The starting design is a nanobody (VHH) modelled against a mostly helical face of the RNA-binding protein KhpA, from the Terrabacteria group. Nothing here has been assayed: the structures and all effects on binding are computed predictions.

Target sequence: MSSIAAESKSISGLLEYLIKSLVDDPESVTITEVERPDITVYEVRVAPGDLGRIIGKQGRVVNALRTVARAAARGERRVQVEVISDAS

Starting nanobody: QVQLQESGGGLVQPGGSLRLSCAASGFGSALIIHYWVRQAPGEGREWVSVINWKRGTAYYADSVKGRFTIARDNVKNTLYLLMDSLKSDDTAVYYCAAFVVRRRYLGASVHWGQGTQVTVSS

Here is the predicted structure of the unmutated complex.
Amino acid sequence: MSSIAAESKSISGLLEYLIKSLVDDPESVTITEVERPDITVYEVRVAPGDLGRIIGKQGRVVNALRTVARAAARGERRVQVEVISDAS
Amino acid sequence: QVQLQESGGGLVQPGGSLRLSCAASGFGSALIIHYWVRQAPGEGREWVSVINWKRGTAYYADSVKGRFTIARDNVKNTLYLLMDSLKSDDTAVYYCAAFVVRRRYLGASVHWGQGTQVTVSS
Repeated sequence: MSSIAAESKSISGLLEYLIKSLVDDPESVTITEVERPDITVYEVRVAPGDLGRIIGKQGRVVNALRTVARAAARGERRVQVEVISDAS
Repeated sequence: QVQLQESGGGLVQPGGSLRLSCAASGFGSALIIHYWVRQAPGEGREWVSVINWKRGTAYYADSVKGRFTIARDNVKNTLYLLMDSLKSDDTAVYYCAAFVVRRRYLGASVHWGQGTQVTVSS
């Protein structure tokens, strides 16, 4: 089982693992890393019914995800976590 | 009420080994994902390893893969980081952390320990 300690894709892999633990439909979870000159943005897409779970009351869940992402960054770049909804 | 306390740091020679411990309490039946982060002198924080307490599957940063092992003892509610083949680059304060999720999805919270110093020096 050469992949038990799954290869880290750094912050994306950590976020994917956390978010799949939070949602009702883990198979709909997608993390897209968007590199910008000064910042890396992790775009999170979930099933529409899971948006509330990822944002949480008063944004508490998404803010905790941002805290984890910042802690995982080495201070090399700014990082942002954005929850993406395709609706209007 | 959530408490995390690291221990096991110290001075070690290159090539040596250490085991860090993180005593964890106050979580109740929440979903918990444990991880280790380190901060070297003059550096930002670097994510080291993560483990889901339920699955036991671990993820590692490339810089430590093959040398470090994260493990959890559910009886003692203790998280471990087993560090082998230590290098001077591993010198840092190591923090235990937990991402805690409540079933009613009222929220999530991140909790940190105080840190334990690991120094790898010849």

Numbering runs sequentially along each chain, not by an antibody scheme. The binder's CDR1 and CDR2 cover target Leu14, Tyr17 and Leu18, while CDR3 reaches Leu22 and lies along the helix bearing Val61, Ala64 and Val68. From the binder's framework, Trp47 and Trp112 rest on target Ala72 and Ala71 respectively, and Glu43 forms a salt bridge with target Arg74. All substitutions are in the binder, and each variant is compared with the parent sequence, meaning the best design up to that point.

## Variant 1: Tyr59→Glu and Phe99→Arg

Tyr59 lies against target Tyr17, and Phe99 sits among target Leu18, Ala64, Leu65 and Val68. If both substitutions are introduced, binding is predicted to weaken sharply. No reliable pose emerges, but burying arginine in a nonpolar patch is plausibly costly, as is trading aromatic packing for a carboxylate.

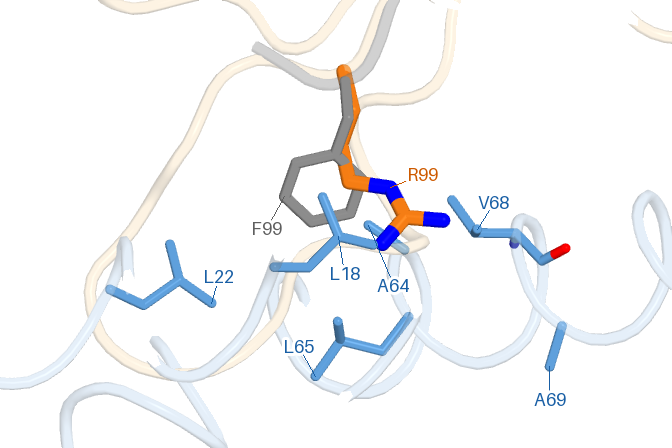
Phe99→Arg, overlaid on the parent's pose, with the old side chain gray, the new one orange, and target Leu18, Leu22, Ala64, Leu65 and Val68 blue. Only one of the repeated predictions is pictured each time, with dashes for its possible hydrogen bonds; only those that persist from model to model count as bonds in the text.

## Variant 2: Val50→Tyr and Gly107→Val

Val50 in CDR2 contacts target Leu14, and Gly107 in CDR3 grazes target Arg60 and Val61. Carrying this pair, the nanobody is expected to bind more weakly than the parent. Its placement is uncertain, though both substitutions add bulk where there may be little room.

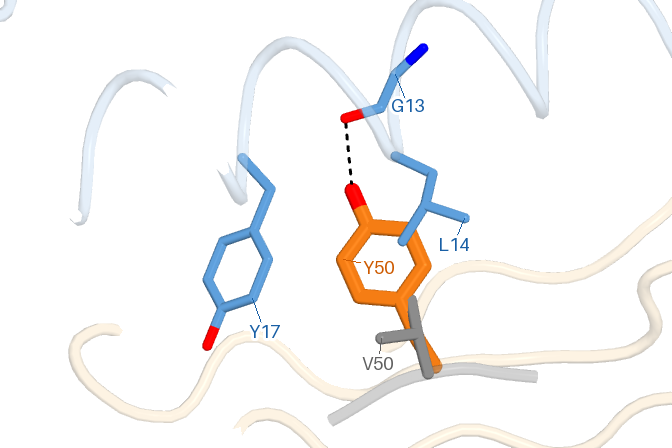
Val50→Tyr beside target Gly13, Leu14 and Tyr17.

## Variant 3: Ile33→Thr and Val101→Leu

Ile33 in CDR1 rests on target Tyr17 and Leu18, and Val101 in CDR3 on target Leu22. The pair is a predicted setback. With no dependable pose, one can only infer that threonine offers too little nonpolar surface or that leucine fits less neatly.

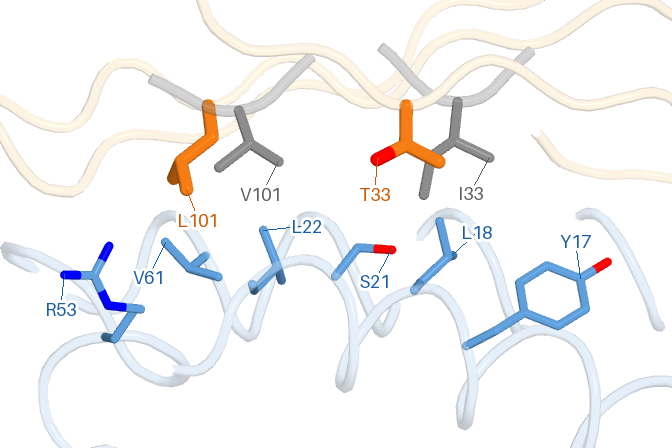
Ile33→Thr and Val101→Leu with target Tyr17, Leu18, Ser21 and Leu22.

## Variant 4: Phe99→Leu and Tyr105→Glu

Phe99 occupies the nonpolar patch around target Leu18 and Leu65, while Tyr105, also in CDR3, leans on target Arg53. With these substitutions, predicted binding improves greatly, and this becomes the parent sequence.

Leu99 only brushes the patch, and Glu105 only brushes target Lys57. Elsewhere, binder Leu31 gains packing with target Leu22 and binder Leu106 with Lys57, although binder Arg45 loses its backbone hydrogen bond to target Arg74. A smaller hydrophobe at 99 may let the loops settle better, but the two substitutions are not separated here.

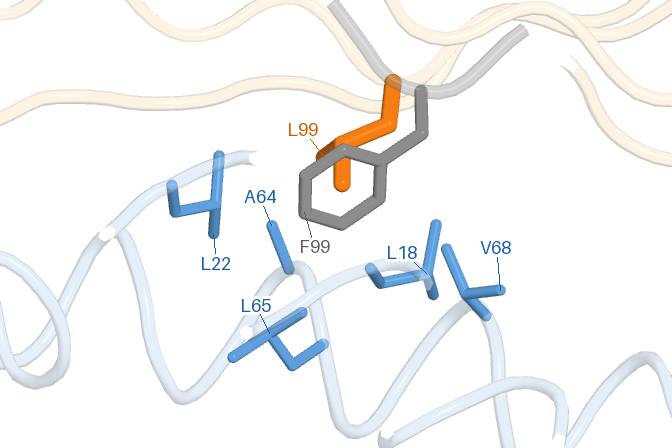
Phe99→Leu among target Leu18, Leu22, Ala64, Leu65 and Val68.

## Variant 5: Ile33→Leu and Tyr59→His

Ile33 now touches target Leu18 and Ser21, and Tyr59 covers target Gly13 and Tyr17. With both replaced, the nanobody is modelled as a weaker binder. Leu33 keeps the same partners, while His59 keeps only Tyr17. Binder Thr57 gains a hydrogen bond to Tyr17, but Trp47 loses one to the backbone of target Ser10. The smaller, more polar histidine may cover this helix less well.

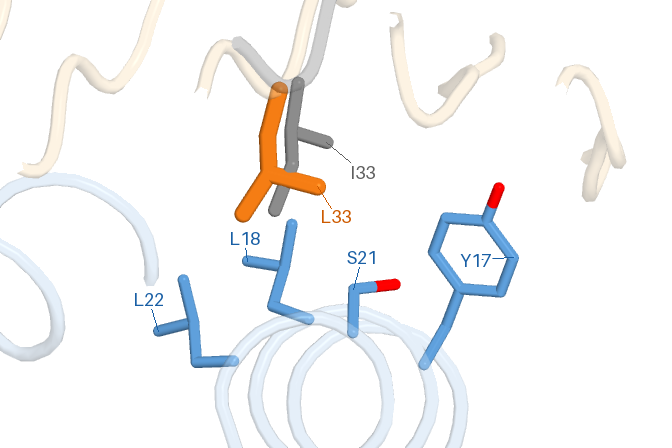
Ile33→Leu near target Tyr17, Leu18, Ser21 and Leu22.

## Variant 6: Val50→Met and Gly107→Val

Val50 sits against target Leu14 and Tyr17, and Gly107 still skims Arg60 and Val61. The computed result is a large setback, with no trustworthy pose. Crowding is again plausible, but since both larger residues at 50 come with Val107, either site could be responsible.

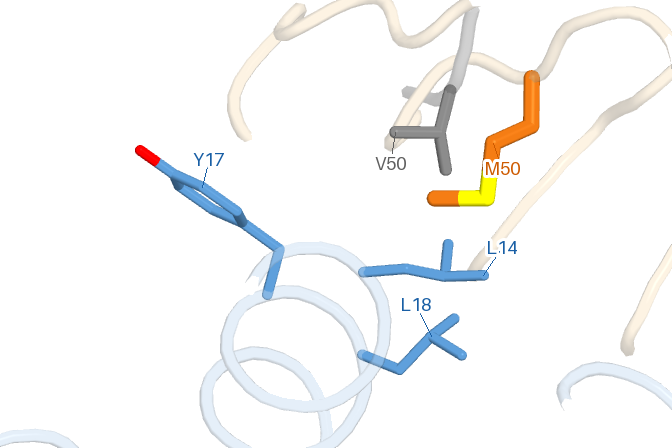
Val50→Met beside target Leu14, Tyr17 and Leu18.

## Variant 7: Ala58→Thr and Gly107→Ser

Ala58 in CDR2 has no stable target contact, and Gly107 has only its light touch on Arg60 and Val61. If these substitutions go in, binding is expected to improve, so both are carried forward.

Ser107 packs against target Arg60, and Thr58 grazes target Tyr17. Binder Thr57 adds a hydrogen bond to Tyr17, while binder Arg45 meets target Ala71 and regains its backbone bond to Arg74. Serine may be just large enough to reach the helix without crowding it, though Thr58 could also contribute.

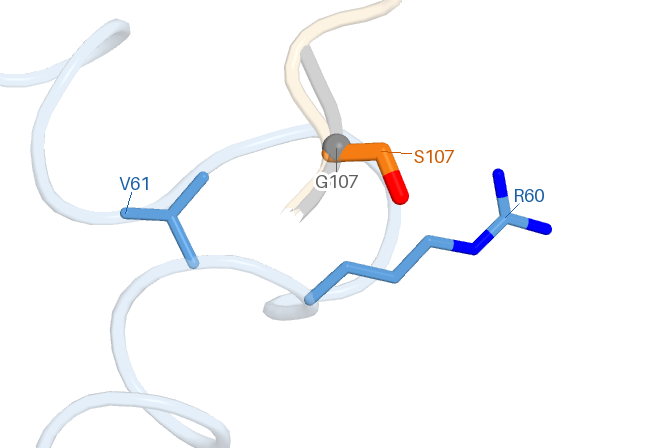
Gly107→Ser next to target Arg60 and Val61.

## Variant 8: Ile51→Ala and Val101→Glu

Ile51 in CDR2 scarcely reaches target Tyr17, whereas Val101 rests on target Leu22. Carrying these substitutions, the nanobody is predicted to be a much weaker binder. Both new residues keep those contacts, but binder Leu31 loses Leu22, despite gains elsewhere at target Ser21 and Arg53. A carboxylate against leucine is probably unfavorable, and Ala51 may support CDR2 less well.

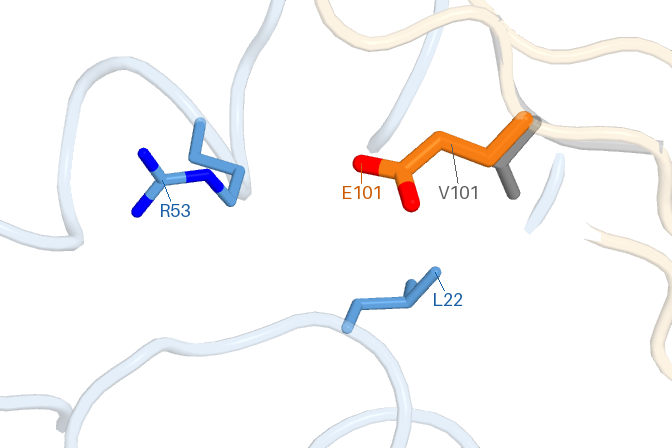
Val101→Glu with target Leu22 and Arg53.

## Variant 9: Ser107→Asp and Val110→Tyr

Ser107 contacts target Arg60, and Val110 in CDR3 nestles among target Ala64, Thr67 and Val68. This pair is likely a major setback. Asp107 forms a salt bridge with Arg60, but Tyr110 retains only Thr67, and binder Arg45 leaves target Ala71. The ring may be too large for valine's niche, a cost the salt bridge apparently cannot repay.

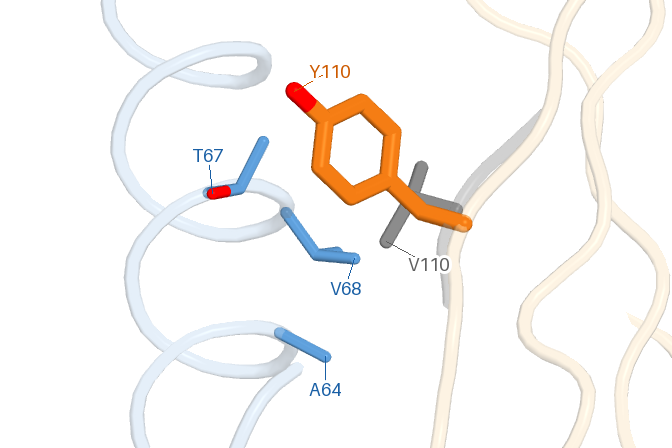
Val110→Tyr beside target Ala64, Thr67 and Val68.

## Variant 10: Leu31→Tyr and Tyr35→Asn

In CDR1, Leu31 touches target Leu22 and Tyr35 touches target Val68. If both are changed, modelled binding falls steeply. Tyr31 packs against target Ser21 and Leu22 and hydrogen-bonds to the Ser21 backbone, but Asn35 hardly reaches Leu14 or Val68. The framework also loses hydrogen bonds to target Ser10 and Arg74. Shortening residue 35 may leave a gap that unsettles its neighbors.

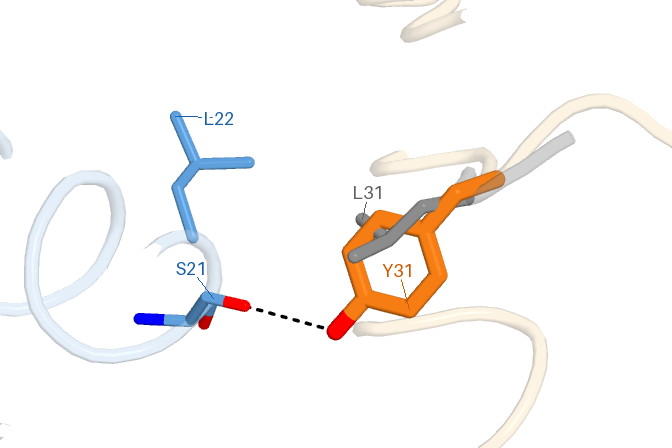
Leu31→Tyr next to target Ser21 and Leu22.

## Variant 11: Asn52→Ser and Val110→Lys

Asn52 in CDR2 makes a backbone hydrogen bond to target Tyr17, and Val110 sits among Ala64, Thr67 and Val68. With this pair, the nanobody is expected to bind far more weakly, and it cannot be placed with confidence. A long, charged lysine seems ill suited to that small, largely nonpolar site.

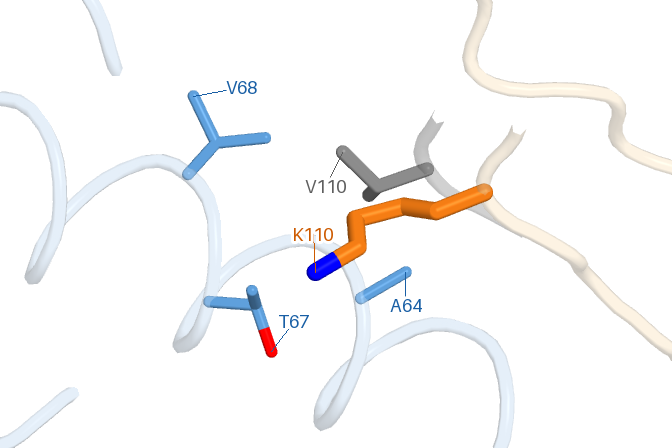
Val110→Lys with target Ala64, Thr67 and Val68.

## Variant 12: Ser107→Ala and Val110→Ala

Both residues lie along one target helix, Ser107 at Arg60 and Val110 around Ala64. Trimming them is predicted to be a large setback. Ala107 just brushes target Val61, and Ala110 makes no lasting contact. Binder Leu106 shifts from target Lys57 to Arg53, and Thr57 loses a hydrogen bond to Tyr17. Alanine is probably too short to maintain the packing along this helix.

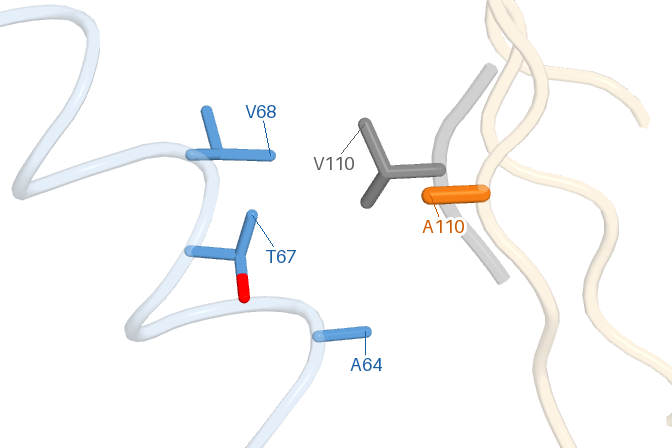
Val110→Ala near target Ala64, Thr67 and Val68.

## Variant 13: Ile32→Thr and His34→Phe

Neither of these CDR1 residues touches the target consistently. If both are substituted, computed binding improves, making this the parent sequence. The new side chains make no steady contact either, and binder Arg45 loses its backbone bond to target Arg74, so the contacts do not explain the gain. An effect on loop shape is possible.

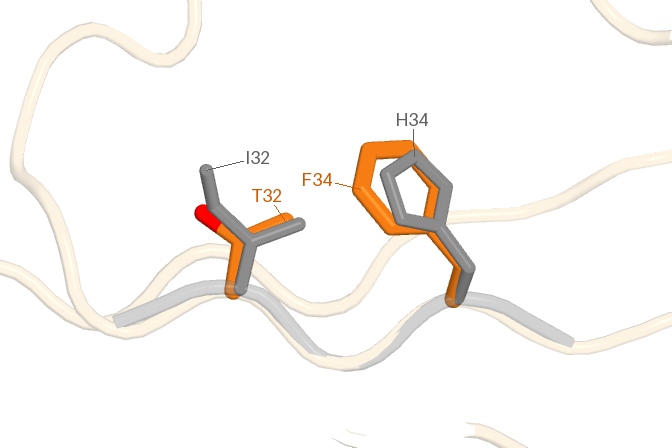
Ile32→Thr and His34→Phe, with no target residue near enough to draw.

## Variant 14: Thr57→Ser and Glu105→Tyr

Thr57 in CDR2 hydrogen-bonds to target Tyr17 through both backbone and side chain, while Glu105 grazes target Lys57. Carrying both substitutions, the nanobody is predicted to bind about as well as the parent, which is retained. Ser57 keeps the hydrogen bonds, presumably helped by keeping the hydroxyl, and Tyr105 remains peripheral. This hints that Leu99 matters more than Glu105 in variant 4.

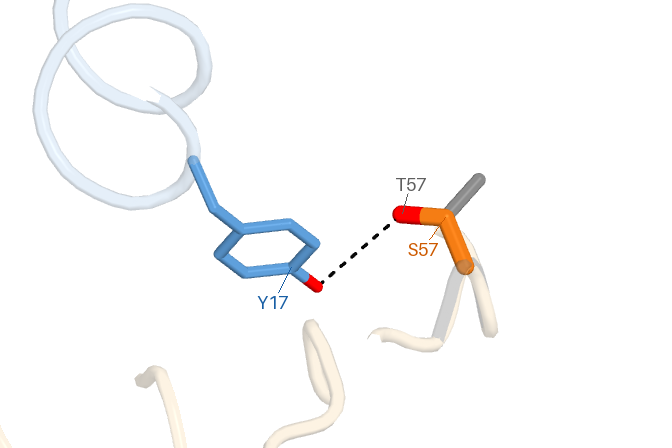
Thr57→Ser beside target Tyr17.

## Variant 15: Val101→Gly and Glu105→Tyr

Val101 lies on target Leu22, and Glu105 at the edge of Lys57. This combination is likely a severe setback. Gly101 loses hold of the target, despite added packing elsewhere, while Tyr105 again only grazes Lys57. Since Tyr105 appears tolerated in variant 14, the probable cause is glycine, which removes nonpolar contact and may loosen CDR3.

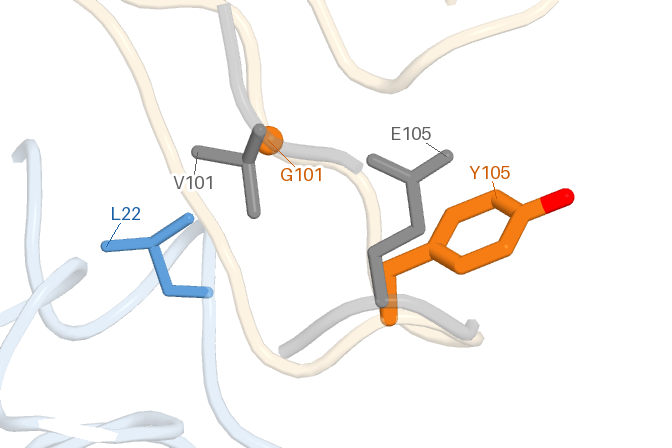
Val101→Gly and Glu105→Tyr with target Leu22.

## Variant 16: Thr58→Leu and Val110→Leu

Thr58 lightly touches target Tyr17, and Val110 now contacts target Ala64 and Thr67. If both become leucine, binding is expected to weaken greatly. No convincing pose results. Even a modestly longer side chain may overfill the site at 110, though Leu58 could share the blame.

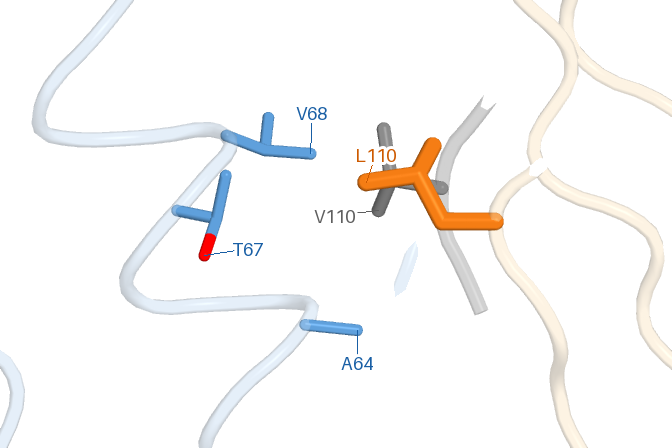
Val110→Leu beside target Ala64, Thr67 and Val68.

## What the predictions favor

The best design is variant 13, predicted to bind far better than the start. It carries Ile32→Thr, His34→Phe, Ala58→Thr, Phe99→Leu, Tyr105→Glu and Gly107→Ser.

Final sequence: QVQLQESGGGLVQPGGSLRLSCAASGFGSALTIFYWVRQAPGEGREWVSVINWKRGTTYYADSVKGRFTIARDNVKNTLYLLMDSLKSDDTAVYYCAALVVRRRELSASVHWGQGTQVTVSS

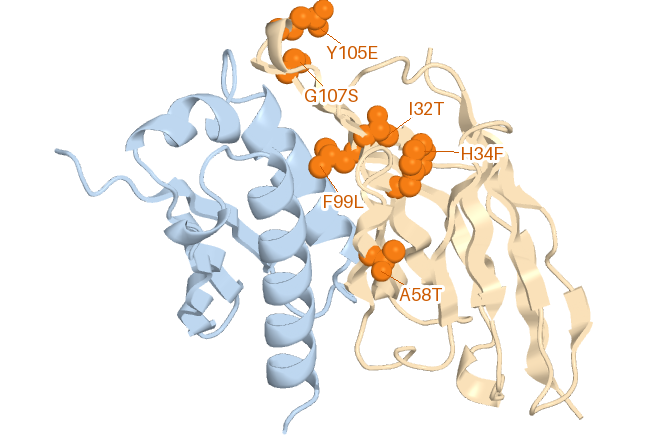
The final complex, with the target pale blue, the binder pale orange, and side chains that differ from the start as orange spheres.

The predictions favor closely sized nonpolar side chains on this face of KhpA, though every substitution comes paired, so single-position preferences are inferences. Around target Leu14, Tyr17 and Leu18, they favor binder Ile33, a compact Val50, aromatic Trp47 and Tyr59, and a hydroxyl at 57. Target Leu22 suits binder Leu31 and Val101. Along the target helix from Arg60 to Ala71, the preferred binder residues are Tyr35, leucine at 99, a small serine at 107 and especially Val110, where every replacement tried belongs to a much poorer variant.

Charge appears best placed where it has a partner, as binder Glu43 and Arg103 do in target Arg74 and Asp24, and position 105 seems permissive. The things to avoid are charge at 99, 101 or 110, extra bulk at 50 or 110, and shortening 35, 101 or 110 until they lose their packing.